# A nanobody against a Gordonia LpqN/LpqT family lipoprotein

The surface covered by this nanobody lay on an LpqN/LpqT family lipoprotein from Gordonia, where a strand ran through a short loop into a helical stretch. It offered exposed backbone, a cluster of hydrophobic side chains and several acidic groups.

The target sequence: MSIALTRFIVDSSVDVNDLLDHAFVESRGLPGWIEDRADRFPVSNRTEGGTIQAGRWVGPDGRSRYLANKDVLYQRANVVYLLQTSATTASTSTTVQAGLQDIVVSAHLED

The starting nanobody, 120 residues long: EVQLVESGGGVVQPGGSLRLSCAASGFIFSLNAMYWYRQAAGIERELIARIGSDGTTNYVDSVKGRFTISRDNSENTMYLQMNSLRAEDTGLYYCAKFQYFPDRVVALIWGQGTLVTVSS

In silico complex, binder last:
């Protein structure tokens, strides 16, 4: 099981919609990808938009891997940020997978 | 390691046509949105056309109906078909994509450009 959280500063020339779409498209290129969830969420008082994705793919050892991603765009002091949260597990337990997705979905900004 | 190489520029009369190519390497081309920008002398680069990883396209108004962006994912190549060229289309044409940098920035990267000159 692996969980990663990474924040990027997004240059003003970057099309943020293409940036969010890249998260969906990259996973869809994985061997044997089966998509369980791919949601886009709209602008709110805390976010400029984002994505949630979850699915399964076939790892190099031939075993199933579960993957959950959340990308969040937000603006602070006129700077655009991208917060990426991703998690993966080799567990086939749907209870473990759901718990992992809940962790990723709950990830958000802290002040 | 990431490379974008533009080609196909040249000198053409007004009303003529050119086809530009962008050869890409060092990344998974099919997963990336790709862009054409142009730069006339003395001004900033401007976006002229976009093609998404899903093949959807967008154009600025000044080129709509005259330019067509396309991609061939099997050849890692993007194209710009330019028809009904005008003098104001003269400039250096760049292909671009967004890139994640090690210092935690996402910004565009570019090729060296290919020169298009429309003159009588």
């Amino acid at each position: 099981m692996s969980i990663a959280l990474t924040r990027f500063i997004v240059d003003s020339s970057v099309d943020v919609n293409d940036l969010l779409d890249h998260a969906f498209v990259e996973s869809r290129g994985l061997p044997g990808w089966i998509e369980d969830r791919a949601d886009r969420f709209p602008v709110s008082n805390r976010t400029e938009g984002g994505t949630i994705q979850a699915g399964r793919w076939v790892g190099p050892d031939g075993r199933s891997r579960y993957l959950a991603n959340k990308d969040v765009l937000y603006q602070r002091a006129n700077v655009v940020y991208l917060l990426q949260t991703s998690a993966t597990t080799a567990s086939t337990s749907t209870t473990v997978q759901a718990g992992l997705q809940d962790i990723v979905v709950s990830a958000h900004l802290e002040d | 390691e990431v490379q974008l190489v533009e080609s196909g520029g040249g000198v053409v009369q007004p009303g003529g046509s050119l086809r530009l190519s962008c050869a890409a390497s060092g990344f998974i081309f099919s997963l990336n949105a790709m862009y054409w920008y142009r730069q006339a002398a003395g001004i900033e680069r401007e976006l002229i056309a976009r093609i998404g990883s899903d093949g959807t396209t967008n154009y600025v108004d000044s080129v709509k109906g005259r330019f067509t962006i396309s991609r061939d994912n099997s050849e890692n190549t993007m194209y710009l078909q330019m028809n009904s060229l005008r003098a104001e289309d003269t400039g250096l044409y760049y292909c671009a994509k967004f890139q994640y940098f090690p210092d935690r920035v996402v910004a565009l990267i570019w090729g060296q450009g290919t020169l298009v000159t429309v003159s009588s």

Residues are numbered sequentially along each chain, without an antibody numbering scheme. Every structure and binding effect here was predicted by computer, and none was measured in a laboratory.

At the start, the binder's CDR3 loop lay along the target's strand and reached toward the helix, while CDR1 and CDR2 met the helical stretch. Each trial made one mutation in the best design so far, which we will call the parent.

## Trial 1: V106I

We began in CDR3, where V106 became isoleucine. The valine rested against target F8, V14 and L19, and its backbone hydrogen-bonded to that of target I9 and D11.

So, the V106I variant versus the parent: it was predicted to bind tighter, and it became the new parent. Isoleucine kept those contacts and also reached target V10 and L82. Its extra carbon probably filled spare hydrophobic space while preserving the branching near the backbone that suits a strand.

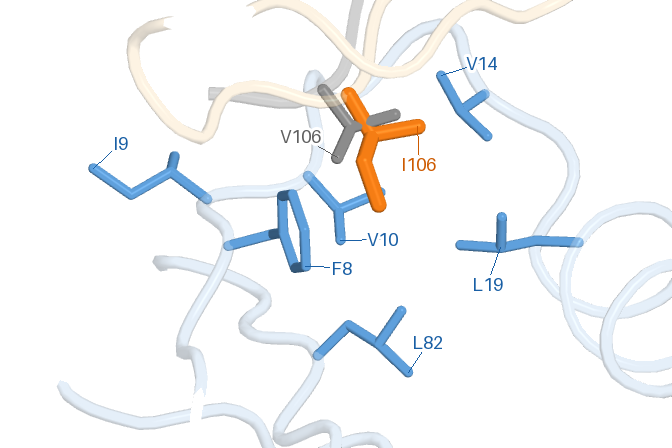
V106I, with the old side chain in gray, the new one in orange, and target residues including F8, V10, L19 and L82 in blue. These views use one predicted model apiece and draw its polar contacts as dashes; a bond that most other predictions lack is treated as absent in the text.

## Trial 2: Y100L

Y100, also in CDR3, lay against target F8, L19 and L82. Here it became leucine.

The predicted change in binding for Y100L was a decrease, and the parent stayed. Leucine held on to target F8 alone, although binder Y35 gained contact with target D18. The shorter side chain apparently could not span the patch that the ring had covered.

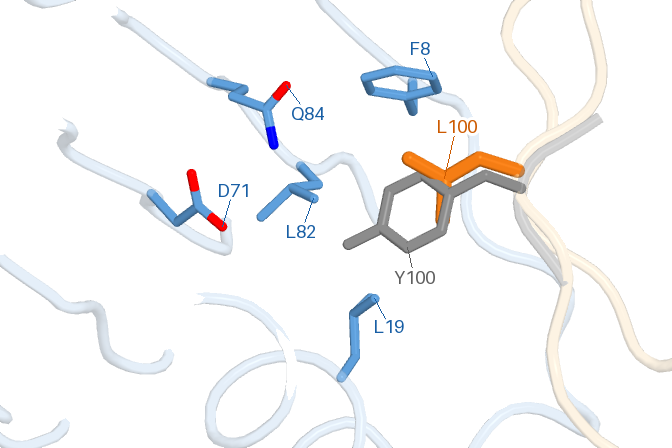
Y100L beside target F8, L19, L82 and Q84.

## Trial 3: L108I

Further along CDR3, L108 touched S13 in the target's loop. It was exchanged for its isomer, isoleucine.

The L108I variant was expected to bind the target far worse, and it was dropped. It could not be placed reliably on the target. Moving the branch toward the backbone may have disturbed CDR3, but leucine's modest contact did not explain so large an effect.

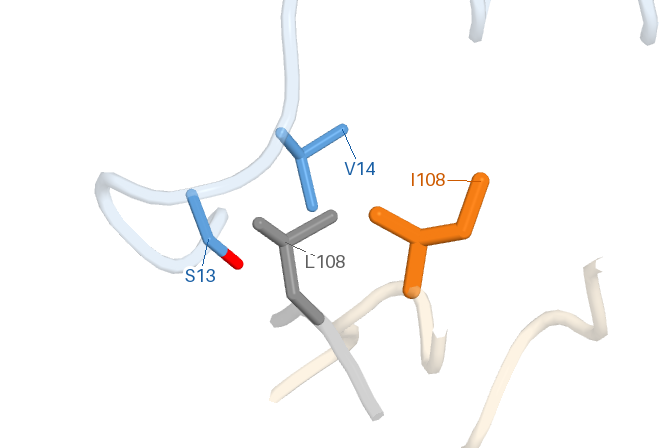
L108I next to target S13 and V14.

## Trial 4: A33N

Over in CDR1, the methyl group of A33 sat against D18 of the target's helix. This mutation put asparagine there.

Introduced into the parent, A33N produced a large loss in predicted binding, so alanine remained. Asparagine only grazed target D18, while binder Y35 gained contact with that residue. Perhaps the short, neutral amide gave up water without finding a good partner in return.

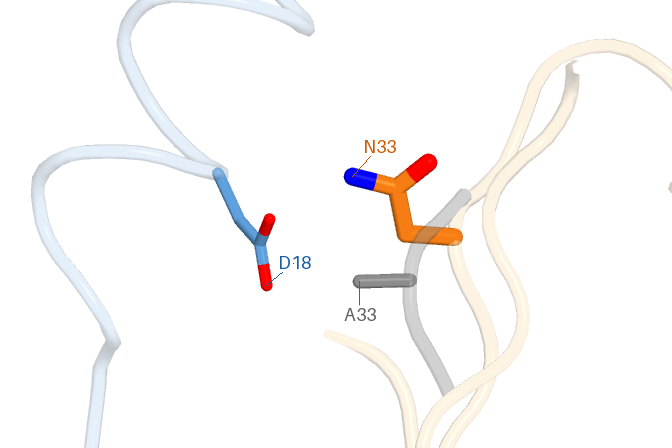
A33N and target D18.

## Trial 5: A33G

The same alanine next became glycine, which removed the methyl group facing target D18.

With A33G, modelled binding deteriorated sharply versus the parent, which was kept. No dependable arrangement of the complex emerged. Glycine offers no side chain and loosens the backbone, and either could have mattered.

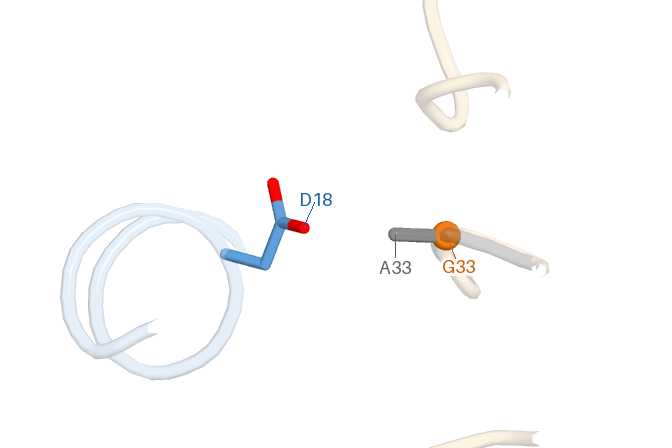
A33G laid onto the parent's pose, near target D18.

## Trial 6: Y100G

Back in CDR3, glycine replaced Y100, whose ring covered target F8, L19 and L82.

So, Y100G versus the parent: the variant was predicted to bind much more weakly, and tyrosine stayed. Its position on the target was uncertain. Leucine had at least preserved the contact with target F8, so removing the whole side chain plausibly cost more of the hydrophobic packing.

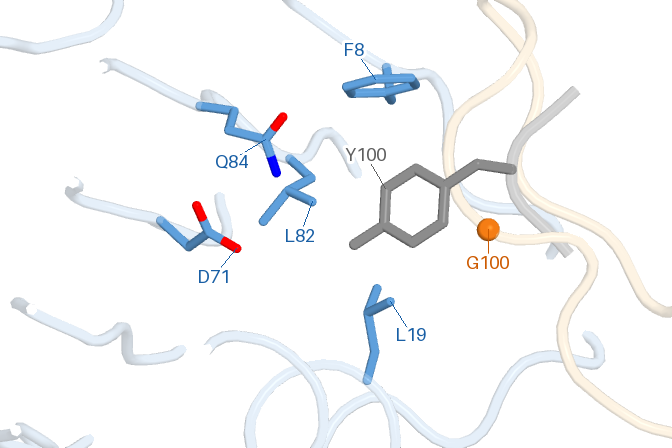
Y100G laid onto the parent's pose, with target F8, L19 and L82.

## Trial 7: I106Y

The binder's I106 nestled among target F8, V10, V14, L19 and L82. This trial substituted tyrosine.

The computed change in binding for I106Y was a large decrease, and the mutation was discarded. There was no trustworthy structure from which to read new contacts. A bulky ring may have crowded the pocket and pushed the neighboring backbones apart.

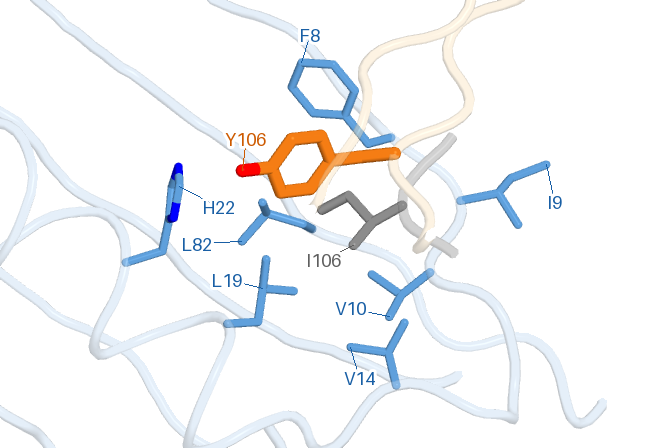
I106Y among target F8, V10, V14, L19, H22 and L82.

## Trial 8: F98Y

F98 in CDR3 pressed against target V14, D18, L19 and H22, where the loop met the helix. Changing it to tyrosine added a hydroxyl group.

The F98Y variant bound the target far worse in the prediction, leaving the parent unchanged. No convincing binding geometry was found. One reading is that this site had neither room nor a hydrogen-bond partner for the hydroxyl.

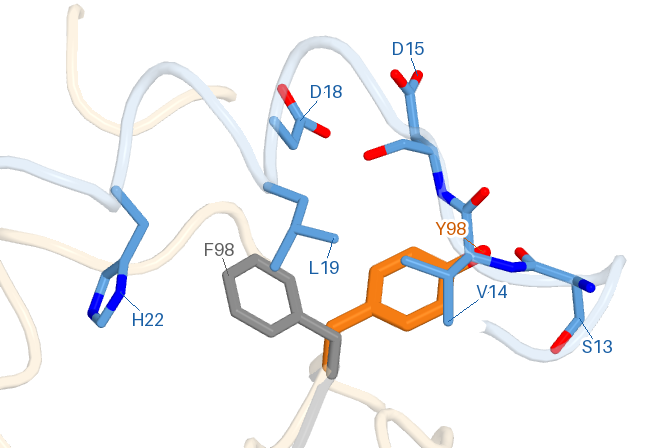
F98Y laid onto the parent's pose, with target V14, D18, L19 and H22.

## Trial 9: I106F

Phenylalanine, a ring without a hydroxyl, then replaced I106 in the pocket lined by target F8, V10, V14, L19 and L82.

Introduced into the parent, I106F produced a heavy loss in modelled binding and was not kept. Its placement was unresolved, as with tyrosine at this position. That suggested the ring's size or shape was enough to cause trouble.

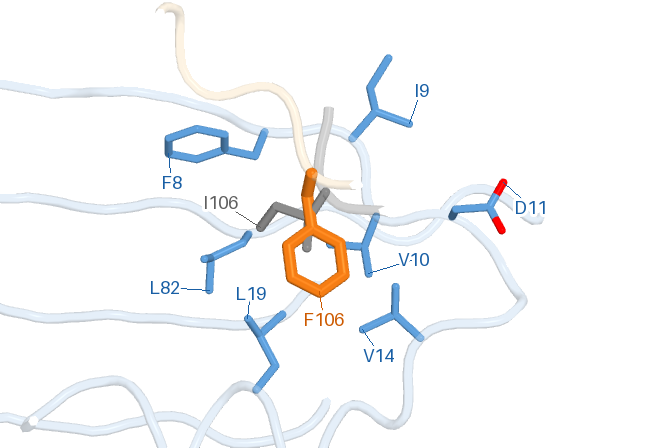
I106F laid onto the parent's pose, among target F8, V10, V14, L19 and L82.

## Trial 10: I106K

I106, with its hydrophobic contacts and its backbone bonds to target I9 and D11, was next changed to lysine.

With I106K, predicted binding deteriorated greatly versus the parent, so isoleucine stayed. The variant had no well-defined place on the target. Burying a charge among nonpolar side chains is costly, which probably added to any mismatch in shape.

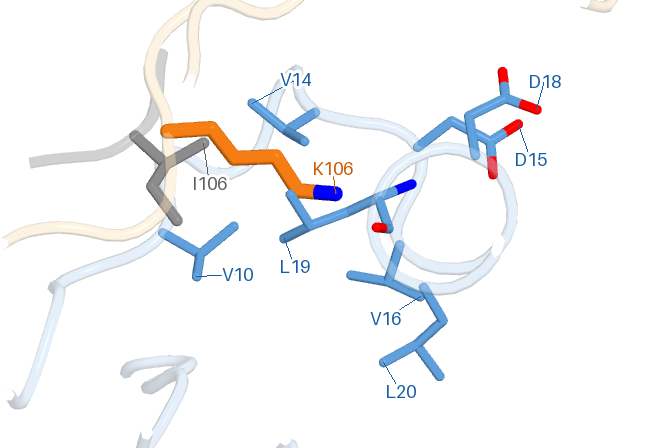
I106K laid onto the parent's pose, near target V10, V14, D15, D18 and L19.

## Trial 11: I106M

Methionine, nonpolar and flexible, took the place of I106 against target F8, V10, V14, L19 and L82.

So, the I106M variant versus the parent: it was computed to bind far more weakly and was set aside. Its contacts could not be assigned with confidence. Hydrophobicity alone seemed insufficient here. Valine and isoleucine both branch at the beta carbon, which may have helped them fit the pocket and hold the backbone extended.

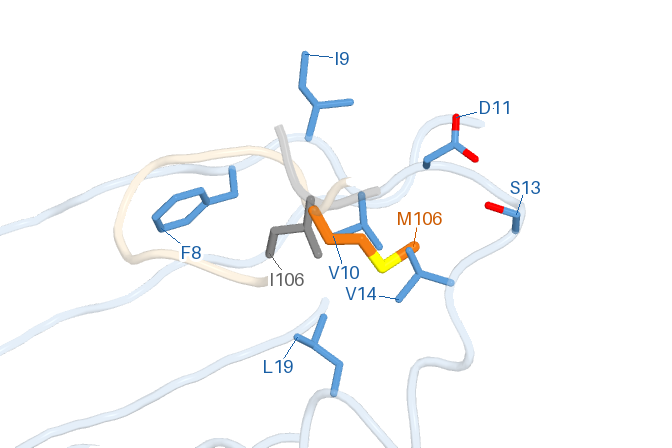
I106M laid onto the parent's pose, with target F8, V10, V14 and L19.

## Trial 12: A33K

We returned to CDR1, where A33, in contact with target D18, became lysine.

The predicted change in binding for A33K was an increase, and the parent now carried V106I/A33K. Lysine lay against target D18 and formed a salt bridge with it, while binder R50 gained a salt bridge to target D15. Unlike asparagine or glycine, lysine brought reach and a positive charge to this acidic patch, which likely explained the gain.

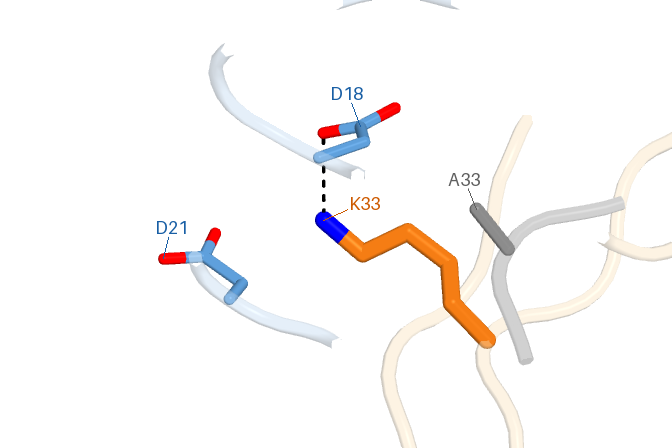
A33K beside target D18 and D21.

## Trial 13: I28T

I28 in CDR1 had no consistent contact with the target in this parent. It became threonine, which is smaller and more polar.

The I28T variant was expected to bind the target about equally, and it was not carried forward. Threonine made no lasting contact either, so this position probably contributed little.

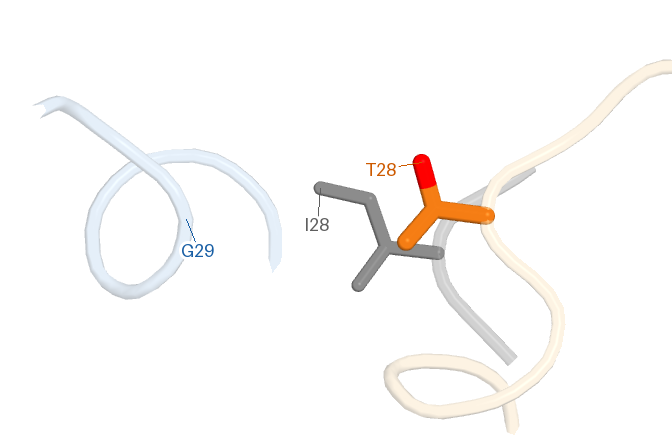
I28T and target G29.

## Trial 14: Y100Q

In the current parent, Y100 of CDR3 touched target F8 and L19. This mutation replaced it with glutamine.

Introduced into the parent, Y100Q produced a loss in computed binding, and tyrosine was retained. Glutamine, like leucine, reached only target F8. Since a polar and a nonpolar replacement both fell short, the breadth of the ring seemed to be what counted.

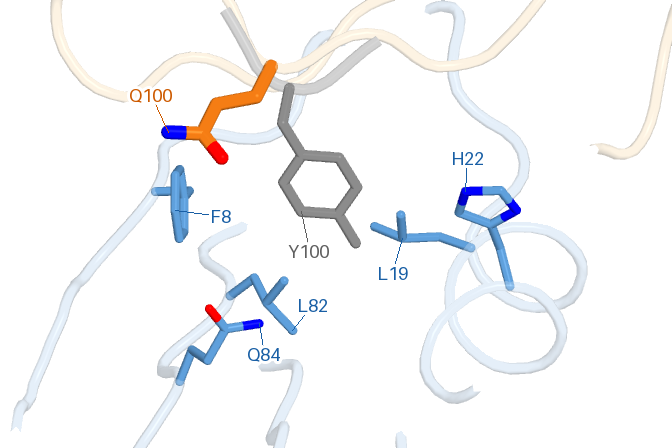
Y100Q with target F8, L19, H22 and L82.

## Trial 15: R104F

R104 in CDR3 lay across target T6 and F8 and made a backbone hydrogen bond to target I9. It became phenylalanine.

With R104F, predicted binding held roughly steady versus the parent, which kept its arginine. Phenylalanine touched the same residues and preserved the backbone bond. The position apparently supplied packing and backbone pairing, with little need for a charge.

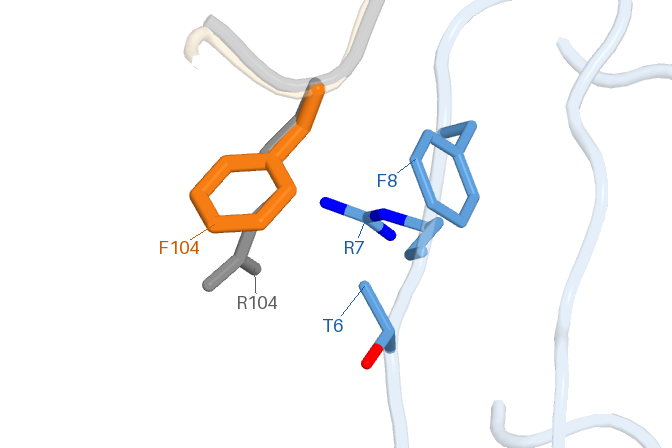
R104F alongside target T6, R7 and F8.

## Trial 16: F98I

Isoleucine replaced F98 of CDR3, whose ring met target V14, D18, L19 and H22.

So, F98I versus the parent: the variant was predicted to bind tighter, and the parent became V106I/A33K/F98I. Isoleucine contacted the same target residues, while binder L31 lost its contact with target V25. The contacts alone did not explain the gain, though a more compact side chain may have fitted more comfortably.

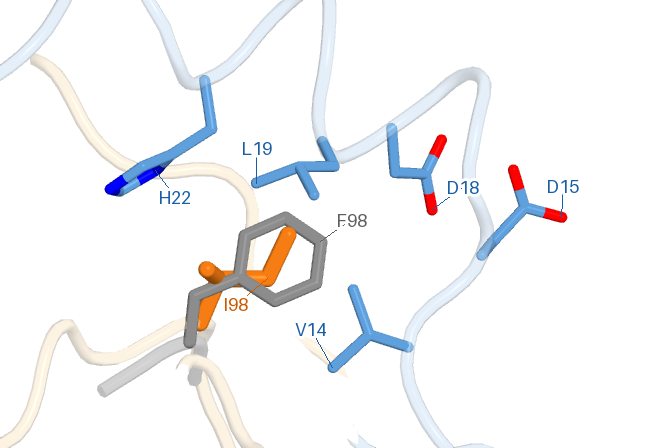
F98I among target V14, D18, L19 and H22.

## Trial 17: I98V

The new I98, seated against target V14, D18, L19 and H22, was shortened by one carbon to valine.

The modelled change in binding for I98V was a decrease, so isoleucine stayed. Valine merely brushed target V14, L19 and H22 and no longer reached D18. It was probably too small to fill the site.

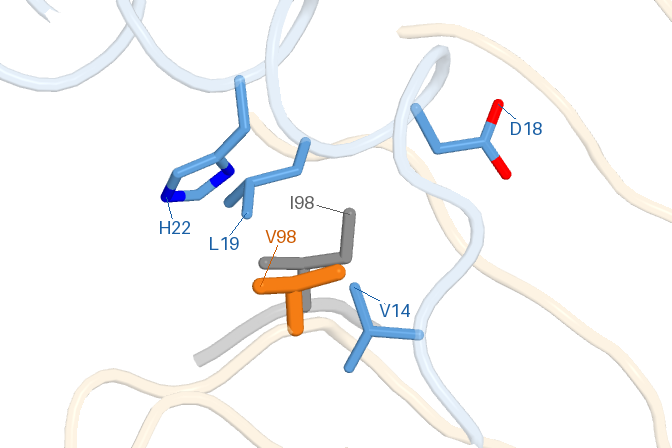
I98V with target V14, D18, L19 and H22.

## Trial 18: R50N

In CDR2, R50 formed salt bridges with target D15 and D18. It became the shorter, neutral asparagine.

The R50N variant was predicted to bind the target about equally, and the parent was retained. Asparagine made no persistent contact, so those salt bridges appeared dispensable. Perhaps binder K33 already met the need for positive charge near target D18.

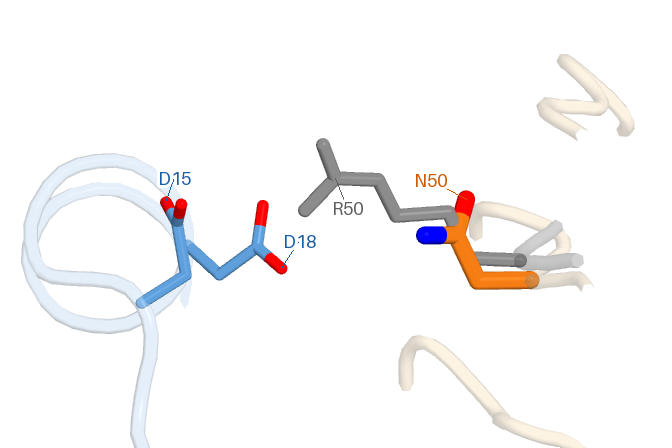
R50N near target D15 and D18.

## What this target wanted from a binder

The best design overall was A33K/F98I/V106I. It was predicted to bind far better than the start, and its interface was modelled with confidence.

Its sequence: EVQLVESGGGVVQPGGSLRLSCAASGFIFSLNKMYWYRQAAGIERELIARIGSDGTTNYVDSVKGRFTISRDNSENTMYLQMNSLRAEDTGLYYCAKIQYFPDRVIALIWGQGTLVTVSS

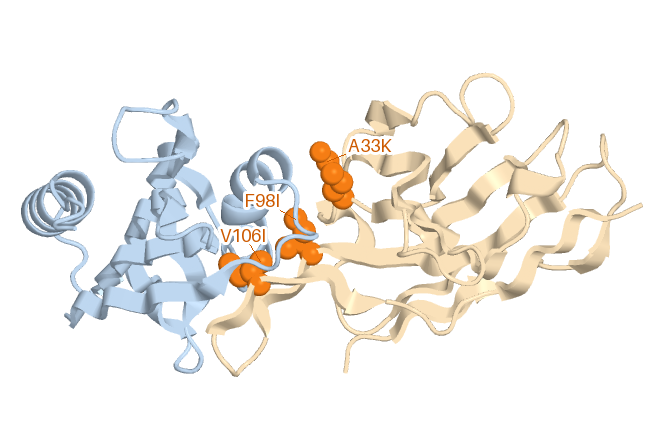
The whole final complex, with the target in pale blue, the binder in pale orange and the side chains of A33K/F98I/V106I as orange spheres.

The predictions favored a CDR3 that paired its backbone with target I9 and D11 and fitted closely into the hydrophobic patch around target F8 and L19. At binder position 106 they preferred isoleucine, followed by valine. At 98 they also preferred isoleucine, over both the larger phenylalanine and the smaller valine. Tyrosine did best at 100, where its ring spanned target F8 and L19, and leucine was strongly preferred to isoleucine at 108.

Facing target D18, the predictions favored a long, positive side chain, lysine, at binder position 33. Binder Y35 also hydrogen-bonded to that aspartate but was never varied. Binder positions 28, 50 and 104 each tolerated the one replacement tried, so a visible contact, even a salt bridge, did not always matter.

The changes to avoid, by these predictions, were aromatic rings or long unbranched chains at binder position 106, tyrosine or valine at 98, smaller nonaromatic residues at 100, isoleucine at 108, and glycine or asparagine at 33.